# Fitting an Antibody to a Peptidase S24/S26 Domain

A glutamate at the end of a β-strand marked this site, with hydrophobic side chains nearby and an arginine-rich stretch beyond them. The target was a peptidase S24/S26A/S26B/S26C domain-containing protein from Gammaproteobacteria, and the binder was an antibody Fv.

Target sequence: MSPISLQVLGDSMAPEFPDGCVVVSEPAGAVHDGCYVIADYKGETILRQLRLTAGEWYLEPLNSKYPHLKIDGPENIRGIVIQRAGRRRADRRSYL

Starting antibody: VH: EVQLVESGGGLVQPGGSLRLSCAASGFTFDHSFQSWVRQAPGKGLEWVSLILYLGSTLYADSVKGRFIISRDNSKNTLYLQMNSLRAEDTAVYYCARFNLIEDEVVWGQGTTVTVSS VL: DIQLTQSPSFLSASVGDRVTITCRASQGIGFLLAWYQQKPGKAPKLLIYGADDLQSGVPSRFSGSGSGTEFKLTISSLQPEDFATYYCQQYLISERYTFGQGTRLEIK

Here is the predicted structure of the unmutated complex.
């Protein structure tokens, strides 16, 4: 698996990942509750927060207008977001 | 102040191996990408390899399968293991630390690798 | 891989001239382009990041512009210390890093 850069489209992860921002992810052997992930869901590549609750795996939006998405396990996860890339310094952030 | 110092360069025959080191001082590793970049005599800069925050590695096609980037965070040291060396690998090898959060790039002084019979 | 092609490869100019160097990417890289200056026997020095942001300590006569596939480095009034080779570099991580072939700038 390779690192992925993804431009965020829409507001599902606002305010932390606003429309148009770029995220960098890298593959990880393990994920944890609350990390931000690039995942495949029903043929689409999306950015979500991973929630691990009572043995269940969820891809959660930060914007409450969007649904929580149940997944079967780690095979949907392409990587953990390590950086929010931005044109200006104020738009950049590390997630490690 | 951050400083990077490369070592391990030298003369080696084709097919040989060499291990380059890049010792970091003035910091512990942070949220930055670490890389090797080389420059053949009279030629331009060529990116060689990159290691990311979680240890993911990327290689230029010209070195993939022959070179191995690694790091030892306890020693603040980046390595490049170079195997099956060829004449076209002759270059000055720089280590570089790219801090894309702070928009800083720190380069070492370079170490010279000469691959010749 | 993303190829970066610089033009011209060689440029001769006089002190005081306005100089423009172009970098063209084989596919879109957004704003993820840096410009470096390298003098003989020295490591490269970062001039511009994010296509148009001037690195701290770099003289204001240097400027960058562009996005997507076409980028320019401009020196508004060439000084004797600007004699060097200039490289563009893309840093879109999923496409690995690449450098342009370089532009050697010499003083007439």
């Amino acid at each position: 698996m390779s690192p992925i850069s993804l431009q965020v489209l829409g507001d599902s992860m606002a305010p932390e990942f606003p429309d148009g921002c770029v995220v960098v992810s890298e593959p990880a052997g393990a994920v944890h509750d609350g990390c931000y992930v690039i995942a495949d869901y029903k043929g689409e590549t999306i950015l979500r927060q991973l929630r691990l609750t009572a043995g269940e795996w969820y891809l959660e939006p930060l914007n409450s207008k969007y649904p929580h998405l149940k997944i079967d396990g780690p095979e949907n996860i392409r990587g953990i977001v390590i950086q929010r890339a931005g044109r200006r310094r104020a738009d950049r952030r590390s997630y490690l | 102040e951050v400083q990077l110092v490369e070592s391990g360069g030298g003369l080696v025959q084709p097919g040989g191996s060499l291990r380059l080191s890049c010792a970091a001082s003035g910091f512990t590793f942070d949220h930055s990408f670490q890389s090797w970049v080389r420059q053949a005599p009279g030629k331009g800069l060529e990116w060689v390899s990159l290691i990311l925050y979680l240890g993911s590695t990327l290689y230029a096609d010209s070195v993939k399968g022959r070179f191995i980037i690694s790091r030892d965070n306890s020693k603040n040291t980046l390595y490049l293991q170079m195997n099956s060396l060829r004449a076209e690998d002759t270059a000055v090898y720089y280590c570089a630390r790219f801090n894309l959060i702070e928009d800083e790039v720190v380069w070492g002084q370079g170490t010279t690798v000469t691959v010749s019979s | 891989d993303i190829q970066l092609t610089q033009s011209p490869s060689f440029l001769s100019a006089s002190v005081g001239d306005r100089v423009t160097i172009t970098c063209r990417a084989s596919q879109g890289i957004g704003f993820l382009l840096a410009w470096y200056q390298q003098k003989p026997g020295k490591a490269p020095k970062l001039l511009i990041y994010g296509a148009d942001d001037l690195q701290s300590g770099v003289p204001s006569r240097f400027s960058g512009s562009g996005s997507g596939t076409e980028f320019k480095l401009t020196i508004s009034s060439l000084q004797p210390e600007d004699f060097a080779t200039y490289y563009c570099q893309q840093y879109l991580i999923s496409e690995r890093y690449t450098f342009g072939q370089g532009t050697r700038l010499e003083i007439k």

All structures and binding outcomes here were computed, and none was measured. Residues were numbered sequentially along each chain, not by an antibody convention. Each round was compared with the parent, the best design up to that point.

## Round 1. Heavy-chain 33 and 103, light-chain 31 and 49

Heavy-chain F33E/D103E with light-chain F31R/Y49F was, I'd say, a heavy loser for predicted binding. In the parent, heavy-chain Phe33 lay against target Ile82 and heavy-chain Asp103 paired with target Arg92. Light-chain Phe31 covered target Gly86 and Arg87, while light-chain Tyr49 grazed target Arg89 and Arg92. The variant had no reliable pose. Charging two aromatic contacts was a plausible cause, though no mutation was isolated.

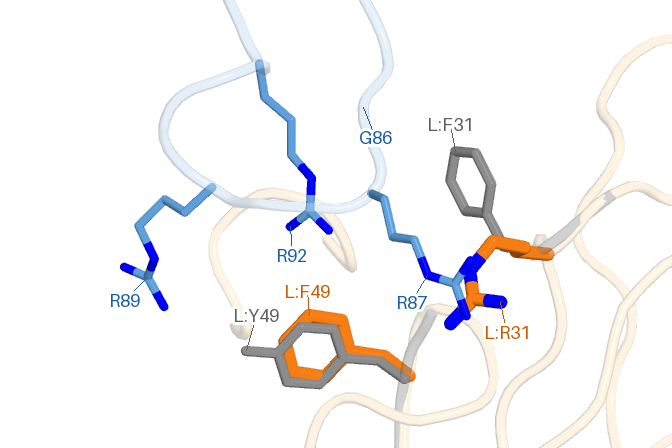
Light-chain F31R/Y49F overlaid on the parent pose near target Gly86, Arg87, Arg89 and Arg92, with old side chains gray, new ones orange and target residues blue. Only one of the repeated predictions is pictured each time, with dashes for its possible hydrogen bonds; some don't hold up in repeat predictions, and the text doesn't count them.

## Round 2. Heavy-chain 54, light-chain 31

With heavy-chain L54W and light-chain F31L, the model suggested, the antibody might well bind far less avidly. Heavy-chain Leu54 in CDR-H2 had rested on target Glu26 and Ile82, making a backbone hydrogen bond to the glutamate. No dependable pose emerged. Tryptophan may have been too bulky, or the light-chain ring may have been missed.

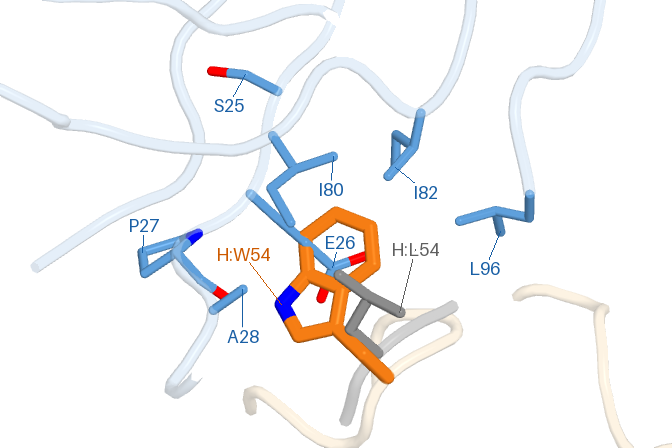
Heavy-chain L54W overlaid on the parent pose near target Glu26, Ile80 and Ile82.

## Round 3. Heavy-chain 53

Heavy-chain Y53R weakened predicted affinity. The CDR-H2 tyrosine had lain across target Ile82 and Leu96, with a backbone hydrogen bond to target Glu26. The variant's placement was uncertain, but a flexible, charged arginine probably suited that nonpolar surface poorly.

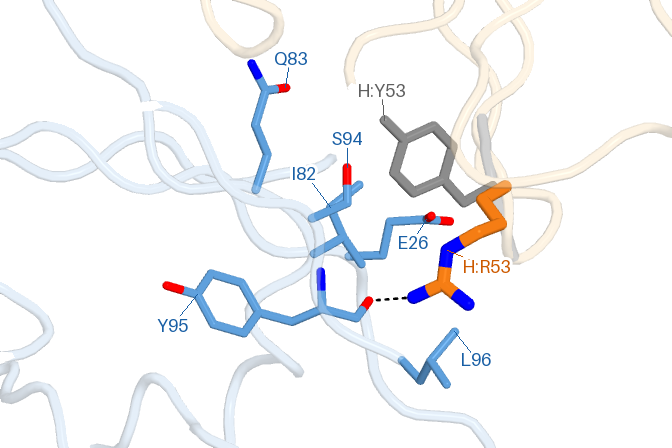
Heavy-chain Y53R beside target Glu26, Ile82 and Leu96.

## Round 4. Heavy-chain 52 and 53

I'd rate heavy-chain L52R/Y53L a major loss for predicted binding. Leu52 had nestled against target Pro3 and Glu26, and the pair of mutations removed both it and the neighboring ring. Although arginine can pair with glutamate, no credible pose supported such a bridge.

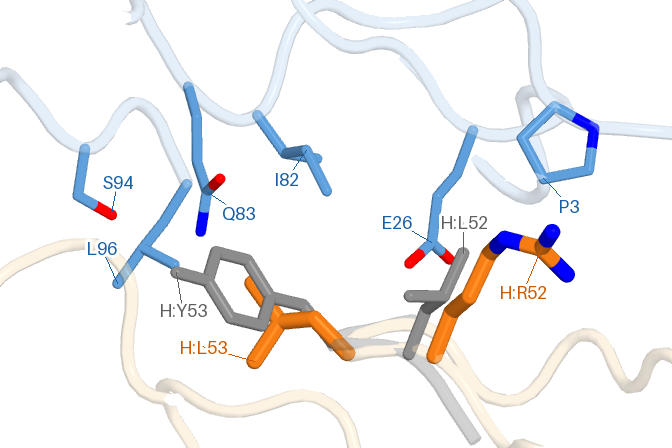
Heavy-chain L52R/Y53L near target Pro3, Glu26 and Ile82.

## Round 5. Light-chain 54

With light-chain L54W, the antibody might well bind more avidly, according to the prediction, and the variant became the parent. This CDR-L2 leucine had made no consistent contact, and tryptophan only brushed target Arg89. Heavy-chain Leu100 gained contact with target Gln83, while heavy-chain Ile101 left target Arg92. These small shifts did not clearly explain the gain.

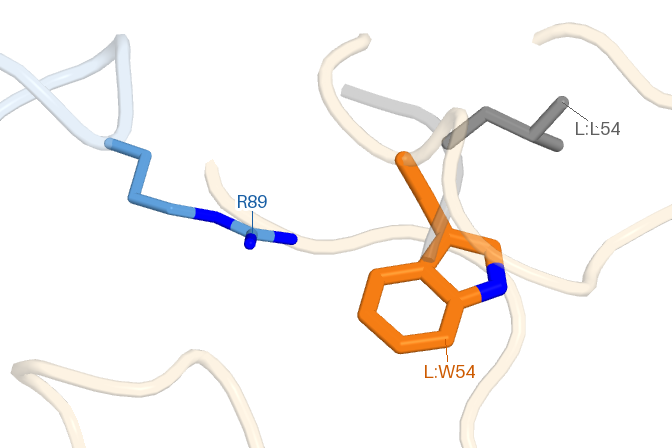
Light-chain L54W near target Arg89, with the earlier binder overlaid on the new pose.

## Round 6. Heavy-chain 54 and 103

Heavy-chain L54H/D103N sharply weakened predicted affinity. In the new parent, Leu54 touched target Glu26, Ile82 and Leu96, and Asp103 formed a salt bridge with target Arg89. The variant could not be placed reliably. Either the added polarity at 54 or the lost charge at 103 could have contributed.

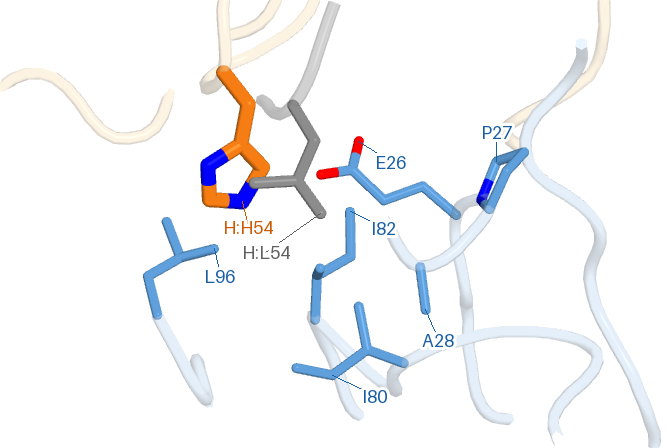
Heavy-chain L54H near target Glu26, Ile82 and Leu96.

## Round 7. Light-chain 31

I'd call light-chain F31S a loser by a wide margin for predicted binding. The CDR-L1 ring had spread over target Val22, Ala85, Gly86 and Arg87, and without it no convincing pose remained. Small target residues leave room for a broad, flat side chain, which serine presumably could not replace. The unsuccessful arginine and leucine variants had also lacked this ring.

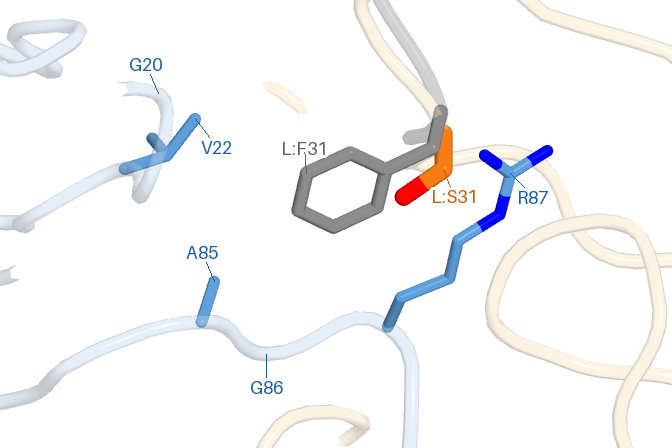
Light-chain F31S overlaid on the parent pose near target Val22, Ala85, Gly86 and Arg87.

## Round 8. Heavy-chain 54, light-chain 49

With heavy-chain L54F and light-chain Y49D, tighter binding was expected, and both were carried forward. Phenylalanine preserved leucine's contacts with target Glu26 and Ile82, and touched Ala28 instead of Leu96. In the light-chain framework, aspartate replaced tyrosine's hydrogen bond and packing against target Arg92 with a salt bridge. Light-chain Asp53 also paired with target Arg89. Shape and charge may both have helped.

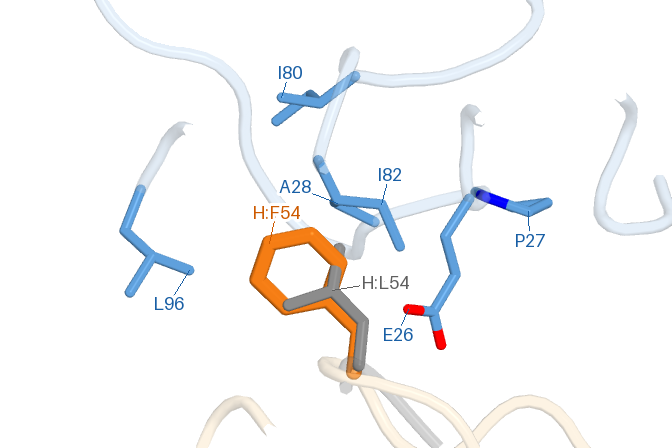
Heavy-chain L54F beside target Glu26, Ala28 and Ile82.

## Round 9. Heavy-chain 54 and 58

Heavy-chain F54V/L58I greatly reduced predicted affinity. Valine stayed on target Glu26 but no longer reached Ala28 or Ile82, and heavy-chain Gly55 lost its backbone hydrogen bond to the glutamate. Ile58 touched target Pro3 just as leucine had, making the shorter side chain at 54 the likelier cause.

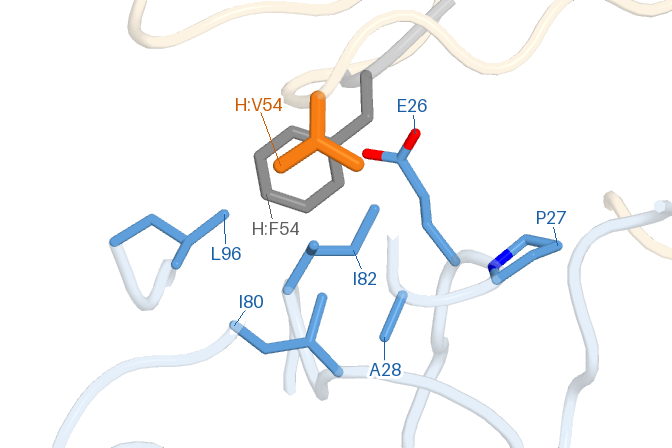
Heavy-chain F54V near target Glu26, Ala28 and Ile82.

## Round 10. Heavy-chain 53

I'd count heavy-chain Y53L a loser for predicted binding. In this parent, tyrosine packed against target Ile82, Gln83 and Leu96 and hydrogen-bonded to Gln83 and Ser94. Leucine retained only the Ile82 contact and the backbone bond to target Glu26. Hydrophobicity alone seemed insufficient without tyrosine's reach and hydroxyl.

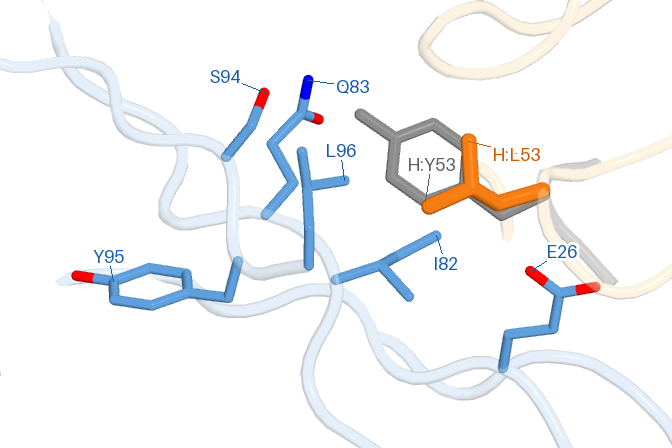
Heavy-chain Y53L near target Ile82, Gln83, Ser94 and Leu96.

## Round 11. Heavy-chain 53, light-chain 92

With heavy-chain Y53R and light-chain L92I, the modelled antibody might well bind much less avidly. Arginine reached target Leu96 and the backbone of Tyr95 but gave up Ile82, Gln83 and Ser94. Either light-chain residue only skimmed target Ser5, although nearby light-chain Ser94 lost its hydrogen bond to that residue's backbone. As in round 3, arginine appeared a poor substitute for tyrosine.

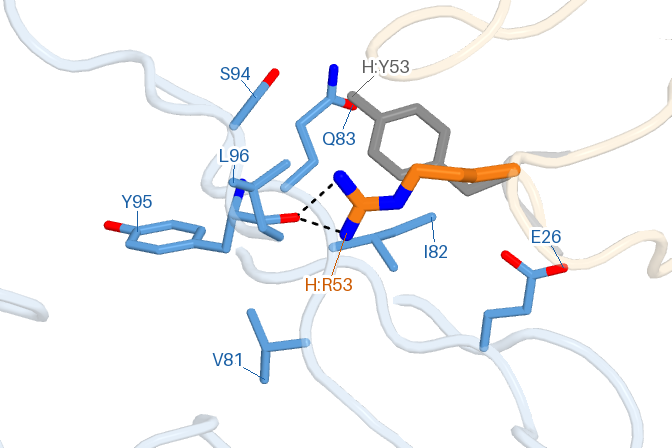
Heavy-chain Y53R near target Ile82, Gln83, Tyr95 and Leu96.

## Round 12. Light-chain 54

Light-chain W54Q left predicted affinity about as it was, and the parent kept its tryptophan. A backbone hydrogen bond to target Arg89 disappeared, as did one between light-chain Gly66 and target Arg87. Despite round 5, the indole ring therefore seemed dispensable in this background.

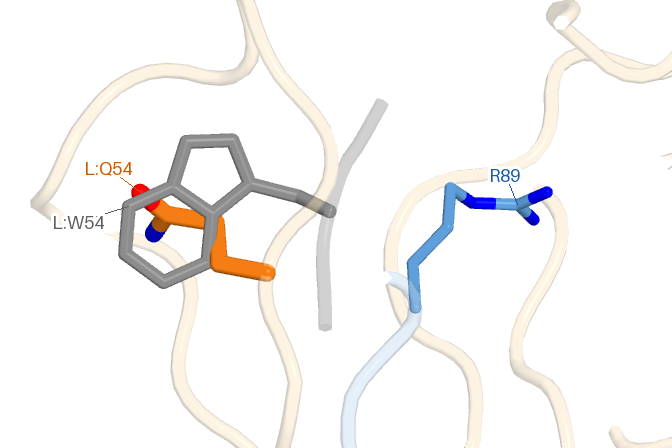
Light-chain W54Q near target Arg89.

## Round 13. Heavy-chain 54, light-chain 52

I'd judge heavy-chain F54S with light-chain D52Q a severe loss for predicted binding. The mutations removed the ring lying on target Glu26, Ala28 and Ile82, along with the CDR-L2 charge that paired with target Arg87 and Arg88. No trustworthy pose remained, and the two effects could not be separated.

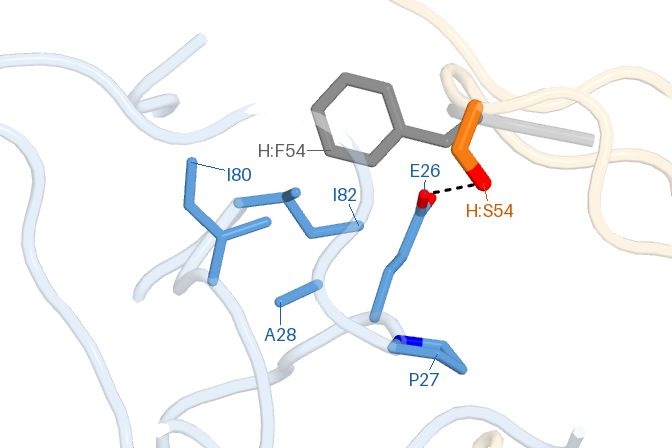
Heavy-chain F54S near target Glu26, Ala28 and Ile82.

## Round 14. Heavy-chain 33, light-chain 92

With heavy-chain F33T and light-chain L92I, the antibody was expected to bind less avidly. The CDR-H1 phenylalanine had contacted target Ile82 and Gln83, whereas threonine, probably too short, made no lasting contact. Light-chain Ile92 remained marginal, but light-chain Ser94 again lost its bond to target Ser5, so that mutation may have shared the cost.

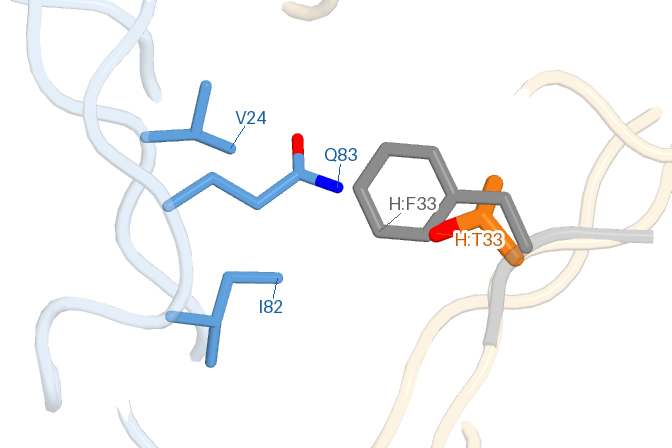
Heavy-chain F33T near target Ile82 and Gln83.

## Round 15. Light-chain 49

Light-chain D49Y lowered predicted affinity. The restored tyrosine lay against target Arg92 without a salt bridge, and heavy-chain Tyr53 lost its hydrogen bonds to target Gln83 and Ser94. This reversion isolated one mutation from round 8 and suggested that the negative charge itself was useful.

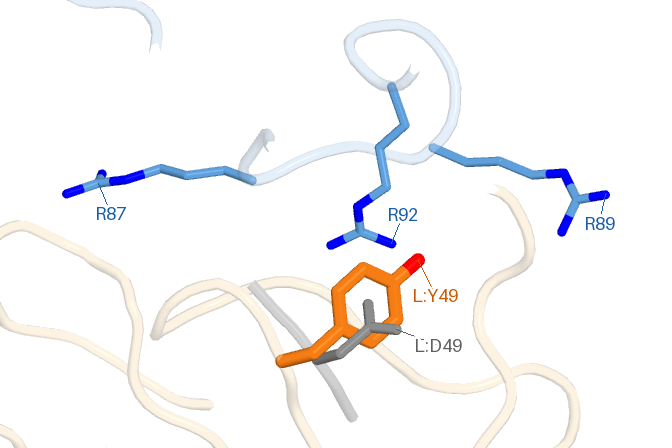
Light-chain D49Y beside target Arg87, Arg89 and Arg92.

## Round 16. Heavy-chain 101 and 103, light-chain 93 and 94

I'd call heavy-chain I101V/D103G with light-chain I93L/S94P a winner for predicted binding, and all four were kept. In CDR-H3, Val101 held target Gln83 and Arg92 while exchanging Ser94 for Arg93. Glycine replaced an aspartate that by then scarcely touched the target.

In CDR-L3, Leu93 stayed on target Pro3 and Ile4, left Val24 and gained backbone hydrogen bonding with Ser5. Pro94 traded serine's hydrogen bond for packing against target Ile4. Heavy-chain Phe54 also reached target Ile80. A better fit along the strand edge may have helped, but no mutation could be credited alone.

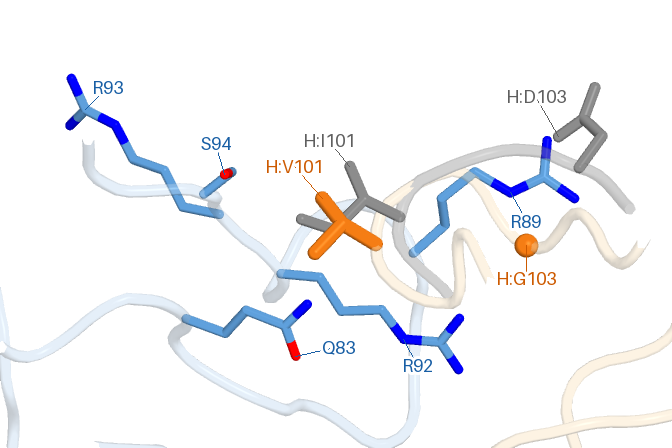
Heavy-chain I101V/D103G near target Gln83, Arg89, Arg92 and Arg93.

## Round 17. Light-chain 30 and 96

With light-chain G30L/R96P, the prediction indicated, the antibody might well bind more avidly, and the pair was retained. Where glycine had made no stable contact, Leu30 joined light-chain Phe31 on target Val22. Neither arginine nor proline at 96 engaged the target consistently. The added hydrophobic packing was the visible explanation, although an indirect effect of proline remained possible.

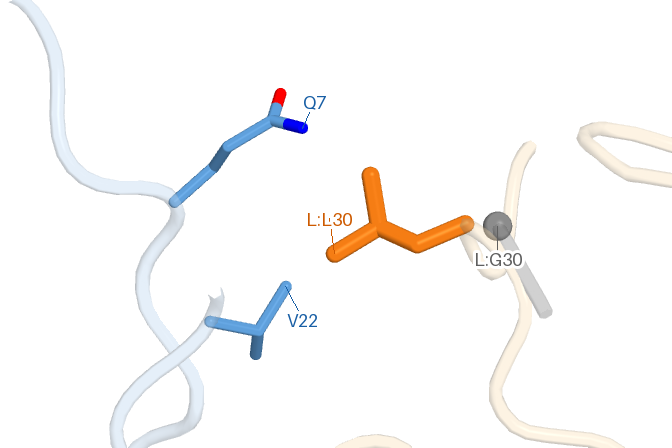
Light-chain G30L near target Gln7 and Val22.

## What the target wanted from a binder

The best design came from round 17. It carried heavy-chain L54F/I101V/D103G and light-chain G30L/Y49D/L54W/I93L/S94P/R96P, had a confidently modelled interface and was predicted to bind far better than the starting antibody.

Final antibody: VH: EVQLVESGGGLVQPGGSLRLSCAASGFTFDHSFQSWVRQAPGKGLEWVSLILYFGSTLYADSVKGRFIISRDNSKNTLYLQMNSLRAEDTAVYYCARFNLVEGEVVWGQGTTVTVSS VL: DIQLTQSPSFLSASVGDRVTITCRASQGILFLLAWYQQKPGKAPKLLIDGADDWQSGVPSRFSGSGSGTEFKLTISSLQPEDFATYYCQQYLLPEPYTFGQGTRLEIK

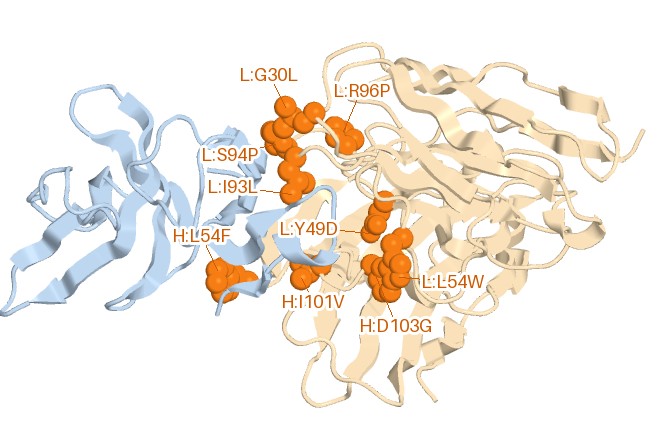
The final complex, with the target pale blue, the binder pale orange and side chains changed from the start as orange spheres.

The predictions favored a CDR-H2 loop that gripped target Glu26 through the backbone of heavy-chain residues 53 to 56. Around target Ile82, they favored aromatic rings: heavy-chain Phe33, Phe54 and Tyr53, the last also hydrogen-bonding to target Gln83 and Ser94.

On the light chain, they favored Phe31 over target Val22 and Ala85 to Arg87, and Asp49 opposite target Arg92. Nonpolar light-chain residues at 30, 93 and 94 suited target Val22, Pro3 and Ile4, though these were tested only in combinations. Light-chain 54 tolerated either tryptophan or glutamine.

The changes to avoid, by these predictions, were shrinking or charging the interface rings and removing the negative charge at light-chain 49. Bulk alone did not appear sufficient at heavy-chain 54, where the tryptophan and histidine variants, each carrying a second mutation, also fared poorly.